# A minibinder at the surface of a DUF469 family protein

The target was a DUF469 family protein from Microvirga.

Target sequence: MNNEPCDRRSGKPLSEYVKIVADELPIDAVGLWQIVPQGRLGFGFEGEALTDFVRRCIAELLSRGAVPVVGGGESEHEWIVQRQYGSTPEEIIDNVVREWLANGARDEDPGGLWFALREYVWMPPG

Starting binder: MTAEEKRIAKSLEKHFKVLVEKAKNGEIDVSLEKIEKFYDKAMSNLDNHSYFREFLYFFRNAVH

This is the structural model for those sequences.
């Protein structure tokens, strides 16, 4: 039997949540501002455990073909790819997490980083 | 409406449409009235992220 952490309200196990968030990618991008509070408030993670949770969620999103994005702002594009984090999943995870921790491990906001499937993303060469 | 609020509103609308479709098709056991209540509450409070998080919590419990 697996004694994995569960969400405090729903009882959903961690492995189920990670799968659910990535399964929602066809509906809409998934943002750090959703992931971080789920780890902190939903599962009660802090410190290294919270960091591991965030890493695991990003890894699953990338494995499903999502890429890091931000909103298009004034442009006609809903999402714009963010290539500054690297090209491999490991590079992207490491750099996104490093930036998040450097900014105080905040819950983030909707104006920050999201992950979206490529069909929703403007990907100029670069 | 701020750029962040517009982004939240768009995400809410996308998830709301999925809930309505599933409820109409009998795929989930949640009334249209309850779905609309959660949606309206979140859409009326775009500057308070906790309402969006409550909507997503509702969505995930209904669908998954």
């Amino acid at each position: 039997m697996n004694n994995e952490p569960c969400d405090r309200r729903s009882g959903k196990p961690l492995s189920e949540y990670v799968k659910i968030v990535a399964d929602e990618l066809p509906i809409d991008a998934v943002g750090l501002w959703q992931i971080v509070p789920q780890g902190r408030l939903g599962f009660g993670f802090e410190g290294e455990a919270l960091t591991d949770f965030v890493r695991r969620c990003i890894a699953e999103l990338l494995s499903r073909g999502a890429v890091p994005v931000v909103g298009g702002g004034e442009s006609e594009h809903e999402w714009i790819v963010q290539r500054q984090y690297g090209s491999t999943p490991e590079e992207i995870i490491d750099n996104v997490v490093r930036e998040w921790l450097a900014n105080g491990a905040r819950d983030e906001d909707p104006g920050g980083l999201w992950f979206a499937l490529r069909e929703y993303v403007w990907m100029p060469p670069g | 409406m701020t750029a962040e609020e517009k982004r939240i509103a768009k995400s809410l609308e996308k998830h709301f449409k999925v809930l309505v479709e599933k409820a109409k098709n009998g795929e989930i056991d949640v009334s249209l009235e309850k779905i609309e209540k959660f949606y309206d509450k979140a859409m009326s409070n775009l500057d308070n992220h906790s309402y969006f998080r409550e909507f997503l919590y509702f969505f995930r419990n209904a669908v998954h």

All structures and changes in binding described here were computed, not measured.

## Helix 1 beside target Ile27 and Glu78

The first variant changed binder valine 18, which rested against target Ile27, to leucine. It came out behind the starting design in the prediction. Leucine reached only the same isoleucine, so its extra bulk probably had nothing useful to fill.

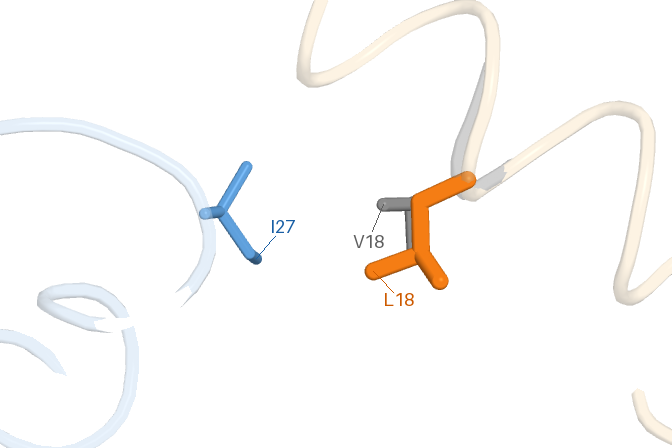
Valine 18 to leucine beside target Ile27, with the old side chain in gray, the new one in orange and target residues in blue. In every panel, a dashed line is a polar contact in that particular model; the text goes by what most predictions agree on, which may be fewer bonds.

Binder lysine 10, salt-bridged to target Glu78, was changed to arginine. The ranking hardly moved, and lysine stayed. Arginine made the same bridge, suggesting that either positive group could serve.

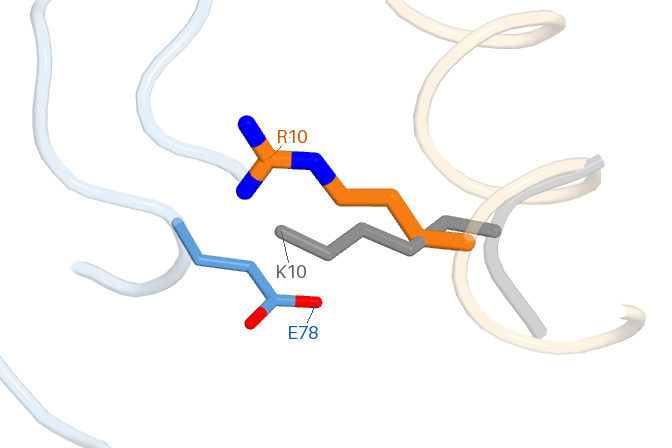
Lysine 10 to arginine beside target Glu78.

## Helix 3 over target Trp33

Binder histidine 49, lying against target Trp33 and Pro110, was changed to lysine. Predicted affinity increased, and this became the running best. Lysine kept both contacts while adding a salt bridge to target Asp109 and a hydrogen bond to the backbone of target Glu108. Its hydrocarbon stem apparently preserved the packing while carrying an amine out to this acidic loop.

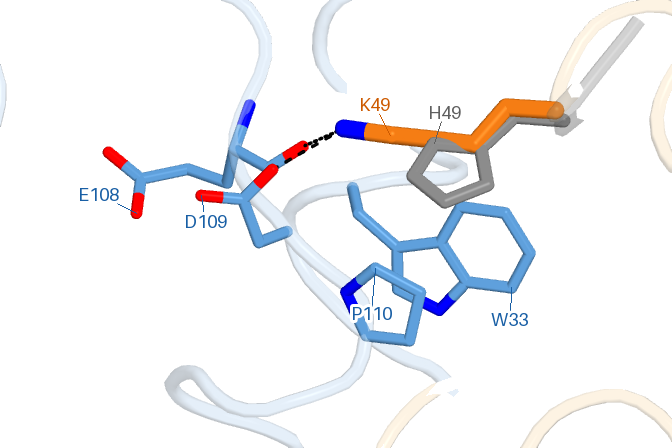
Histidine 49 to lysine among target Trp33, Glu108, Asp109 and Pro110.

Next came binder phenylalanine 52 to tyrosine, at a ring touching target Trp33 and Gln34. The variant ranked about level with the running best and was not kept. Tyrosine added a hydrogen bond to Gln34, which may only have repaid the cost of taking its hydroxyl out of water.

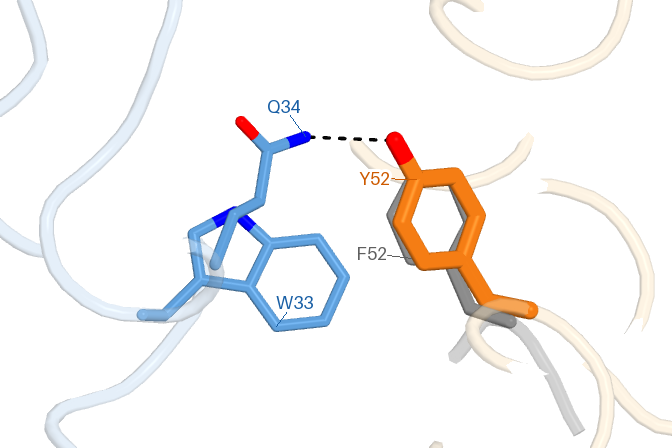
Phenylalanine 52 to tyrosine beside target Trp33 and Gln34.

## Polar and aromatic contacts along both helices

Binder serine 11, hydrogen-bonded to target Asp28, was changed to asparagine. This variant ranked far worse. It could not be placed on the target with confidence, so a poor fit of the amide in serine's place remained only a guess.

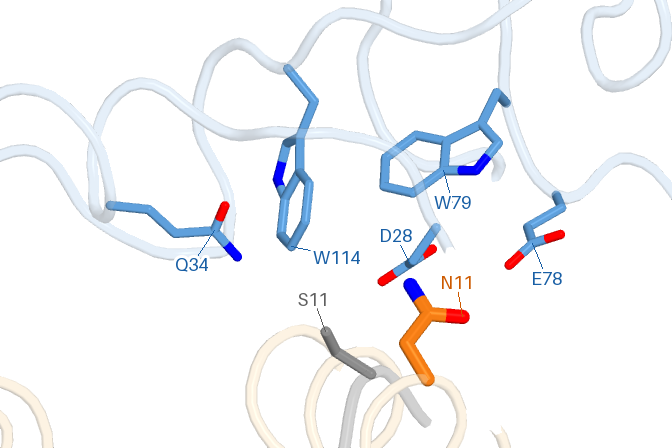
Serine 11 to asparagine, laid onto the earlier design's pose, near target Asp28, Gln34 and Trp114.

Binder tyrosine 57 lay against target Arg9 and Ser10 before its substitution to arginine. Predicted affinity decreased sharply. The arginine formed a salt bridge with target Asp7, but lost Ser10 and put its charge beside Arg9. Repulsion between the two arginines likely outweighed the new bridge.

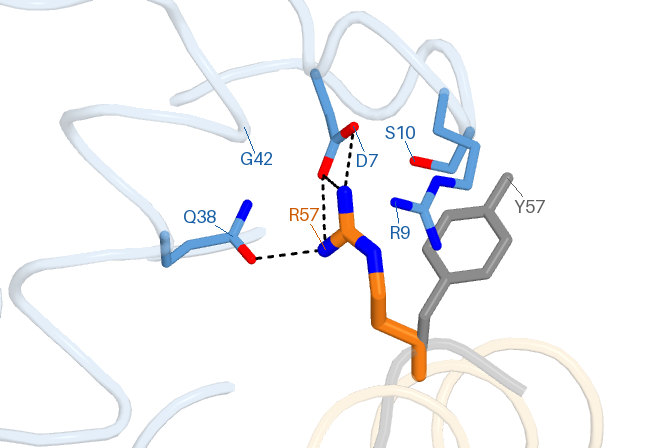
Tyrosine 57 to arginine near target Asp7, Arg9 and Ser10.

One variant combined binder lysine 49 to leucine with phenylalanine 52 to tyrosine. On the target, the lysine had engaged Trp33 and the loop from Glu108 to Pro110, and the phenylalanine Trp33 and Gln34. The pair ranked worse. Leucine kept the packing but lost both polar bonds, while tyrosine traded packing against Gln34 for a hydrogen bond to it. Since tyrosine alone had been neutral, losing the lysine was the likelier cause.

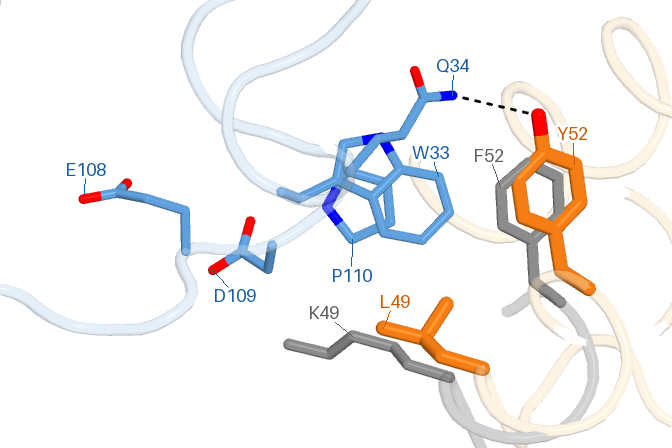
Lysine 49 to leucine and phenylalanine 52 to tyrosine, with target Trp33, Gln34, Glu108, Asp109 and Pro110.

Binder lysine 14, which touched target Ile27 and bridged to both Asp28 and Glu78, was changed to proline. The variant fell far behind in the prediction, with no reliable binding position. Proline removed the charge and, lacking a backbone amide hydrogen, probably also disrupted helix 1.

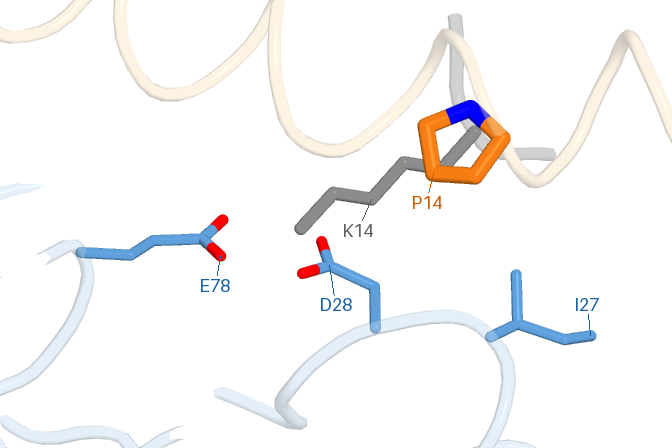
Lysine 14 to proline, laid onto the earlier design's pose, near target Ile27, Asp28 and Glu78.

Binder arginines 7 and 60 were both changed to lysine. Arg7 had lain against target Trp79 and Trp114 and bonded to the side chain and backbone of Glu78. Arg60 had touched target Ile20, hydrogen-bonded to Tyr17 and bridged to Glu24. Predicted affinity decreased. The lysines retained the packing and the Glu24 bridge, but the bonds to Glu78 and Tyr17 disappeared. Arginine's broader array of hydrogen-bond donors probably mattered at one or both sites.

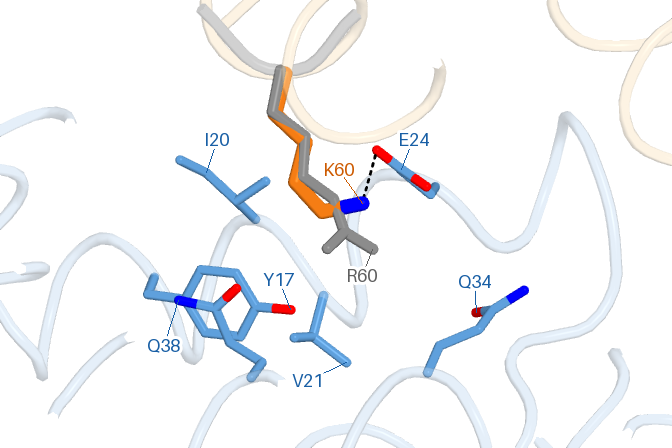
Arginine 60 to lysine near target Tyr17, Ile20 and Glu24.

Binder serine 11 to alanine came together with arginine 53 to lysine, replacing partners of target Asp28 and Pro37 respectively. The result ranked far worse. The binder shifted, leaving Ala11 without a stable contact and Lys53 only grazing Pro37. Binder Ile8 also lost target Trp33, and binder Phe52 lost target Gln34. The serine's hydrogen bond may have helped position the binder, though neither substitution was tested alone.

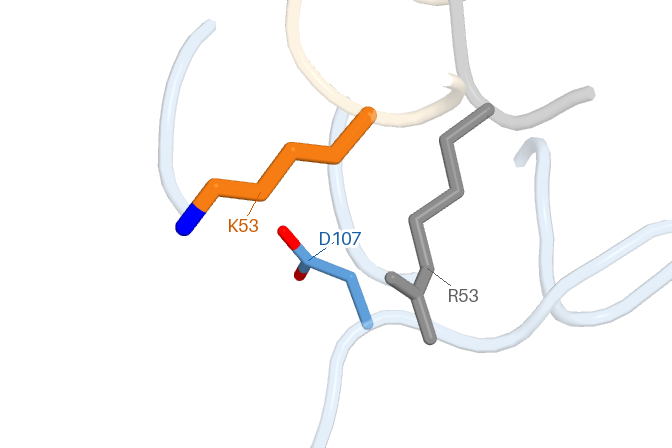
Arginine 53 to lysine, with the old binder laid onto the new pose and target Asp107 drawn.

Another pairing changed binder serine 11 to tyrosine and tyrosine 57 to leucine, the first at target Asp28 and the second at target Arg9 and Ser10. Predicted affinity was essentially unchanged, and neither was carried forward. Tyr11 lay against target Asp28, Gln34 and Trp114 and hydrogen-bonded to Gln34. Leu57 kept only Arg9, and binder Lys49 lost target Pro110. The new ring's contacts may have offset these losses, and size alone evidently could not explain the asparagine result.

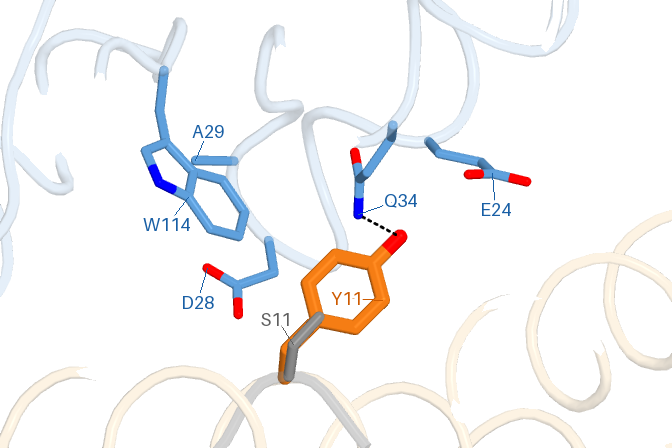
Serine 11 to tyrosine among target Asp28, Gln34 and Trp114.

## Around target Glu78 and Glu24

Binder arginine 7, the partner of target Glu78, Trp79 and Trp114, was changed to glutamate. It came out behind in the prediction. Glutamate touched target Trp79 and Pro110 but lost Glu78 and Trp114. Gains elsewhere, including a bridge from binder Lys6 to target Glu74, apparently could not make up for placing an acid near an acidic loop.

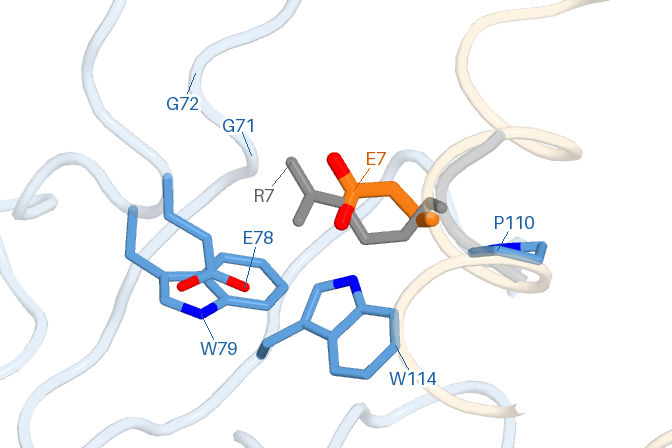
Arginine 7 to glutamate near target Glu78, Trp79, Pro110 and Trp114.

Changing binder arginine 60 to glutamine replaced the side chain that met target Tyr17, Ile20 and Glu24. The variant ranked worse. Glutamine kept only Ile20. Binder His15 gained a hydrogen bond to Glu24, but binder Ile8 and Phe52 each lost some packing. A shorter, neutral side chain seemed unable to stand in for arginine's reach and charge.

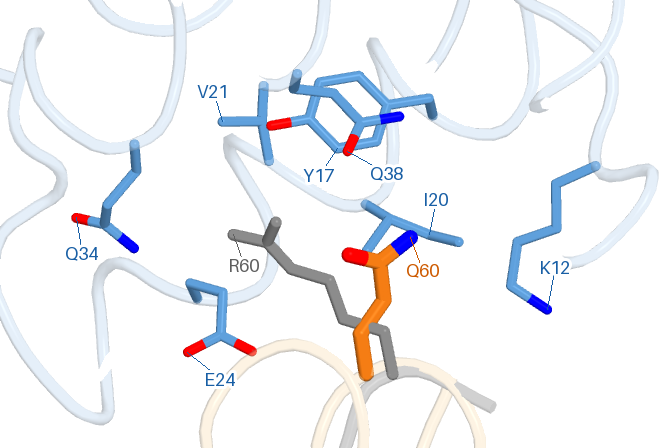
Arginine 60 to glutamine near target Tyr17, Ile20 and Glu24.

The binder's terminal histidine 64, touching target Ile20 and hydrogen-bonded to Glu24, was changed to tryptophan. Predicted affinity went down. The larger ring covered target Ile20, Asp23 and Glu24 but made no hydrogen bond, and binder Arg53 lost target Pro37. On this largely acidic patch, the polar bond may have been worth more than added surface.

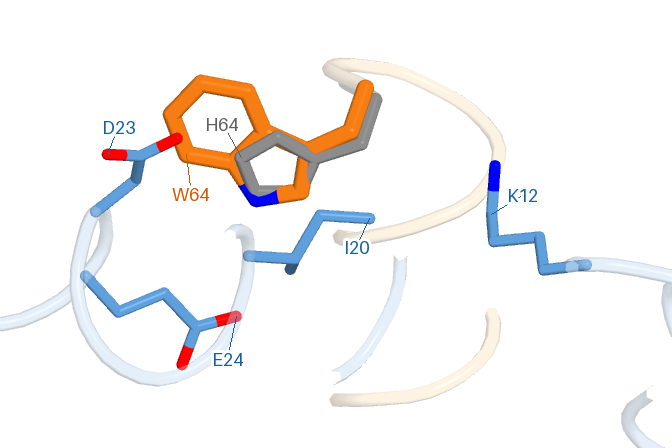
Histidine 64 to tryptophan near target Ile20, Asp23 and Glu24.

## The target's Pro110 loop and the middle of binder helix 3

Binder glutamate 4 to alanine was paired with arginine 53 to phenylalanine. The glutamate had touched target Pro110, close to Asp109, and the arginine had rested on target Pro37. This variant came out ahead in the prediction and became the running best. Alanine kept Pro110, while phenylalanine spread across target Trp33, Gln34 and Pro37. Binder Arg7 gained contact with Pro110, although binder Lys49 lost its bridge to Asp109. Relief of repulsion between two acids and broader aromatic packing were both plausible reasons, but their shares could not be separated.

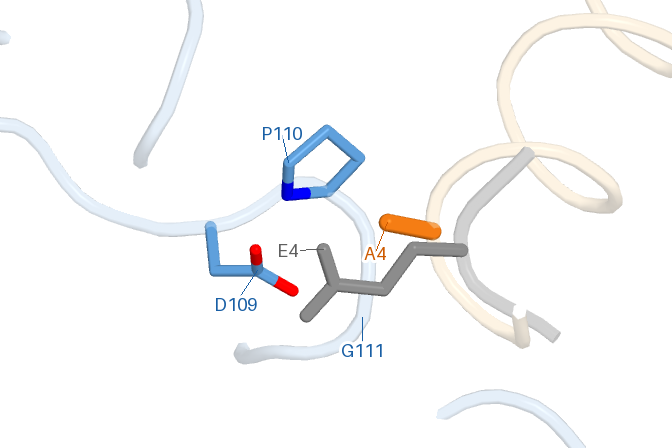
Glutamate 4 to alanine beside target Asp109, Pro110 and Gly111.

Binder leucine 56, which only brushed target Glu24, was changed to methionine. The variant ranked better and was kept. Methionine made equally little contact, so its own interactions did not explain the gain. Neighboring binder Tyr57 now touched and hydrogen-bonded to target Asp7, suggesting an indirect effect.

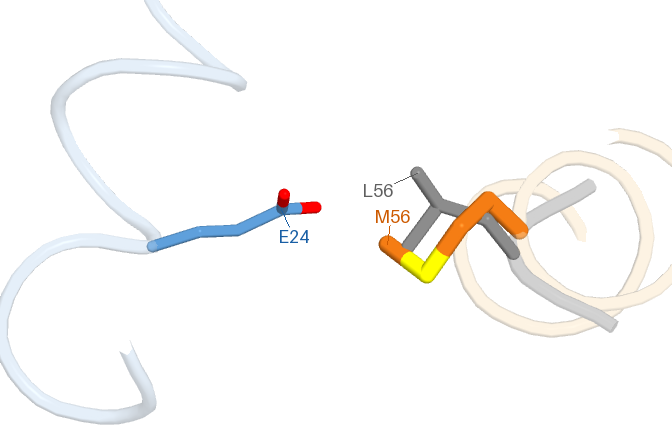
Leucine 56 to methionine near target Glu24.

## The whole interface

The best design overall carried glutamate 4 to alanine, histidine 49 to lysine, arginine 53 to phenylalanine and leucine 56 to methionine. It ranked far better than the start, and its interface was predicted with confidence.

Final binder: MTAAEKRIAKSLEKHFKVLVEKAKNGEIDVSLEKIEKFYDKAMSNLDNKSYFFEFMYFFRNAVH

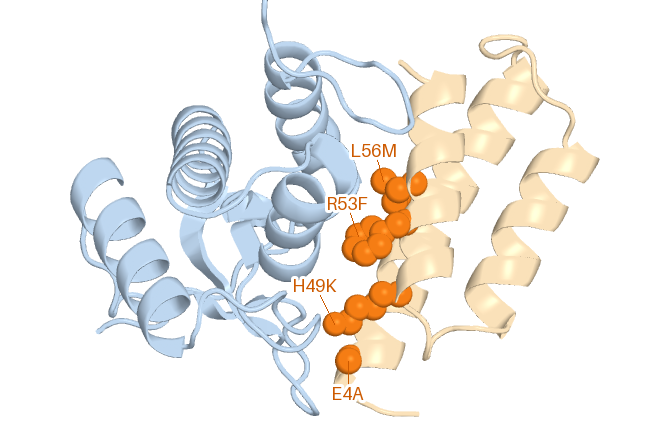
The final complex, with the target in pale blue, the binder in pale orange and side chains that differ from the start as orange spheres.

The predictions favored long, positive side chains facing the target's acidic patches: binder Arg7 at Glu78, Lys14 between Asp28 and Glu78, Lys49 by the Glu108 backbone, and Arg60 at Glu24. They also favored hydrogen bonds from binder Ser11 and His64, although tyrosine at 11 was tolerated alongside leucine at 57.

For packing, the favored design set binder Ile8, Phe52 and Phe53 around target Trp33, a compact Val18 against target Ile27, and an uncharged Tyr57 against target Arg9. Methionine was preferred at 56, and alanine at 4 when paired with Phe53.

The predictions argued against putting like charges together, placing proline inside helix 1, using asparagine at 11, swapping both Arg7 and Arg60 for lysine, or adding bulk at 18 and 64.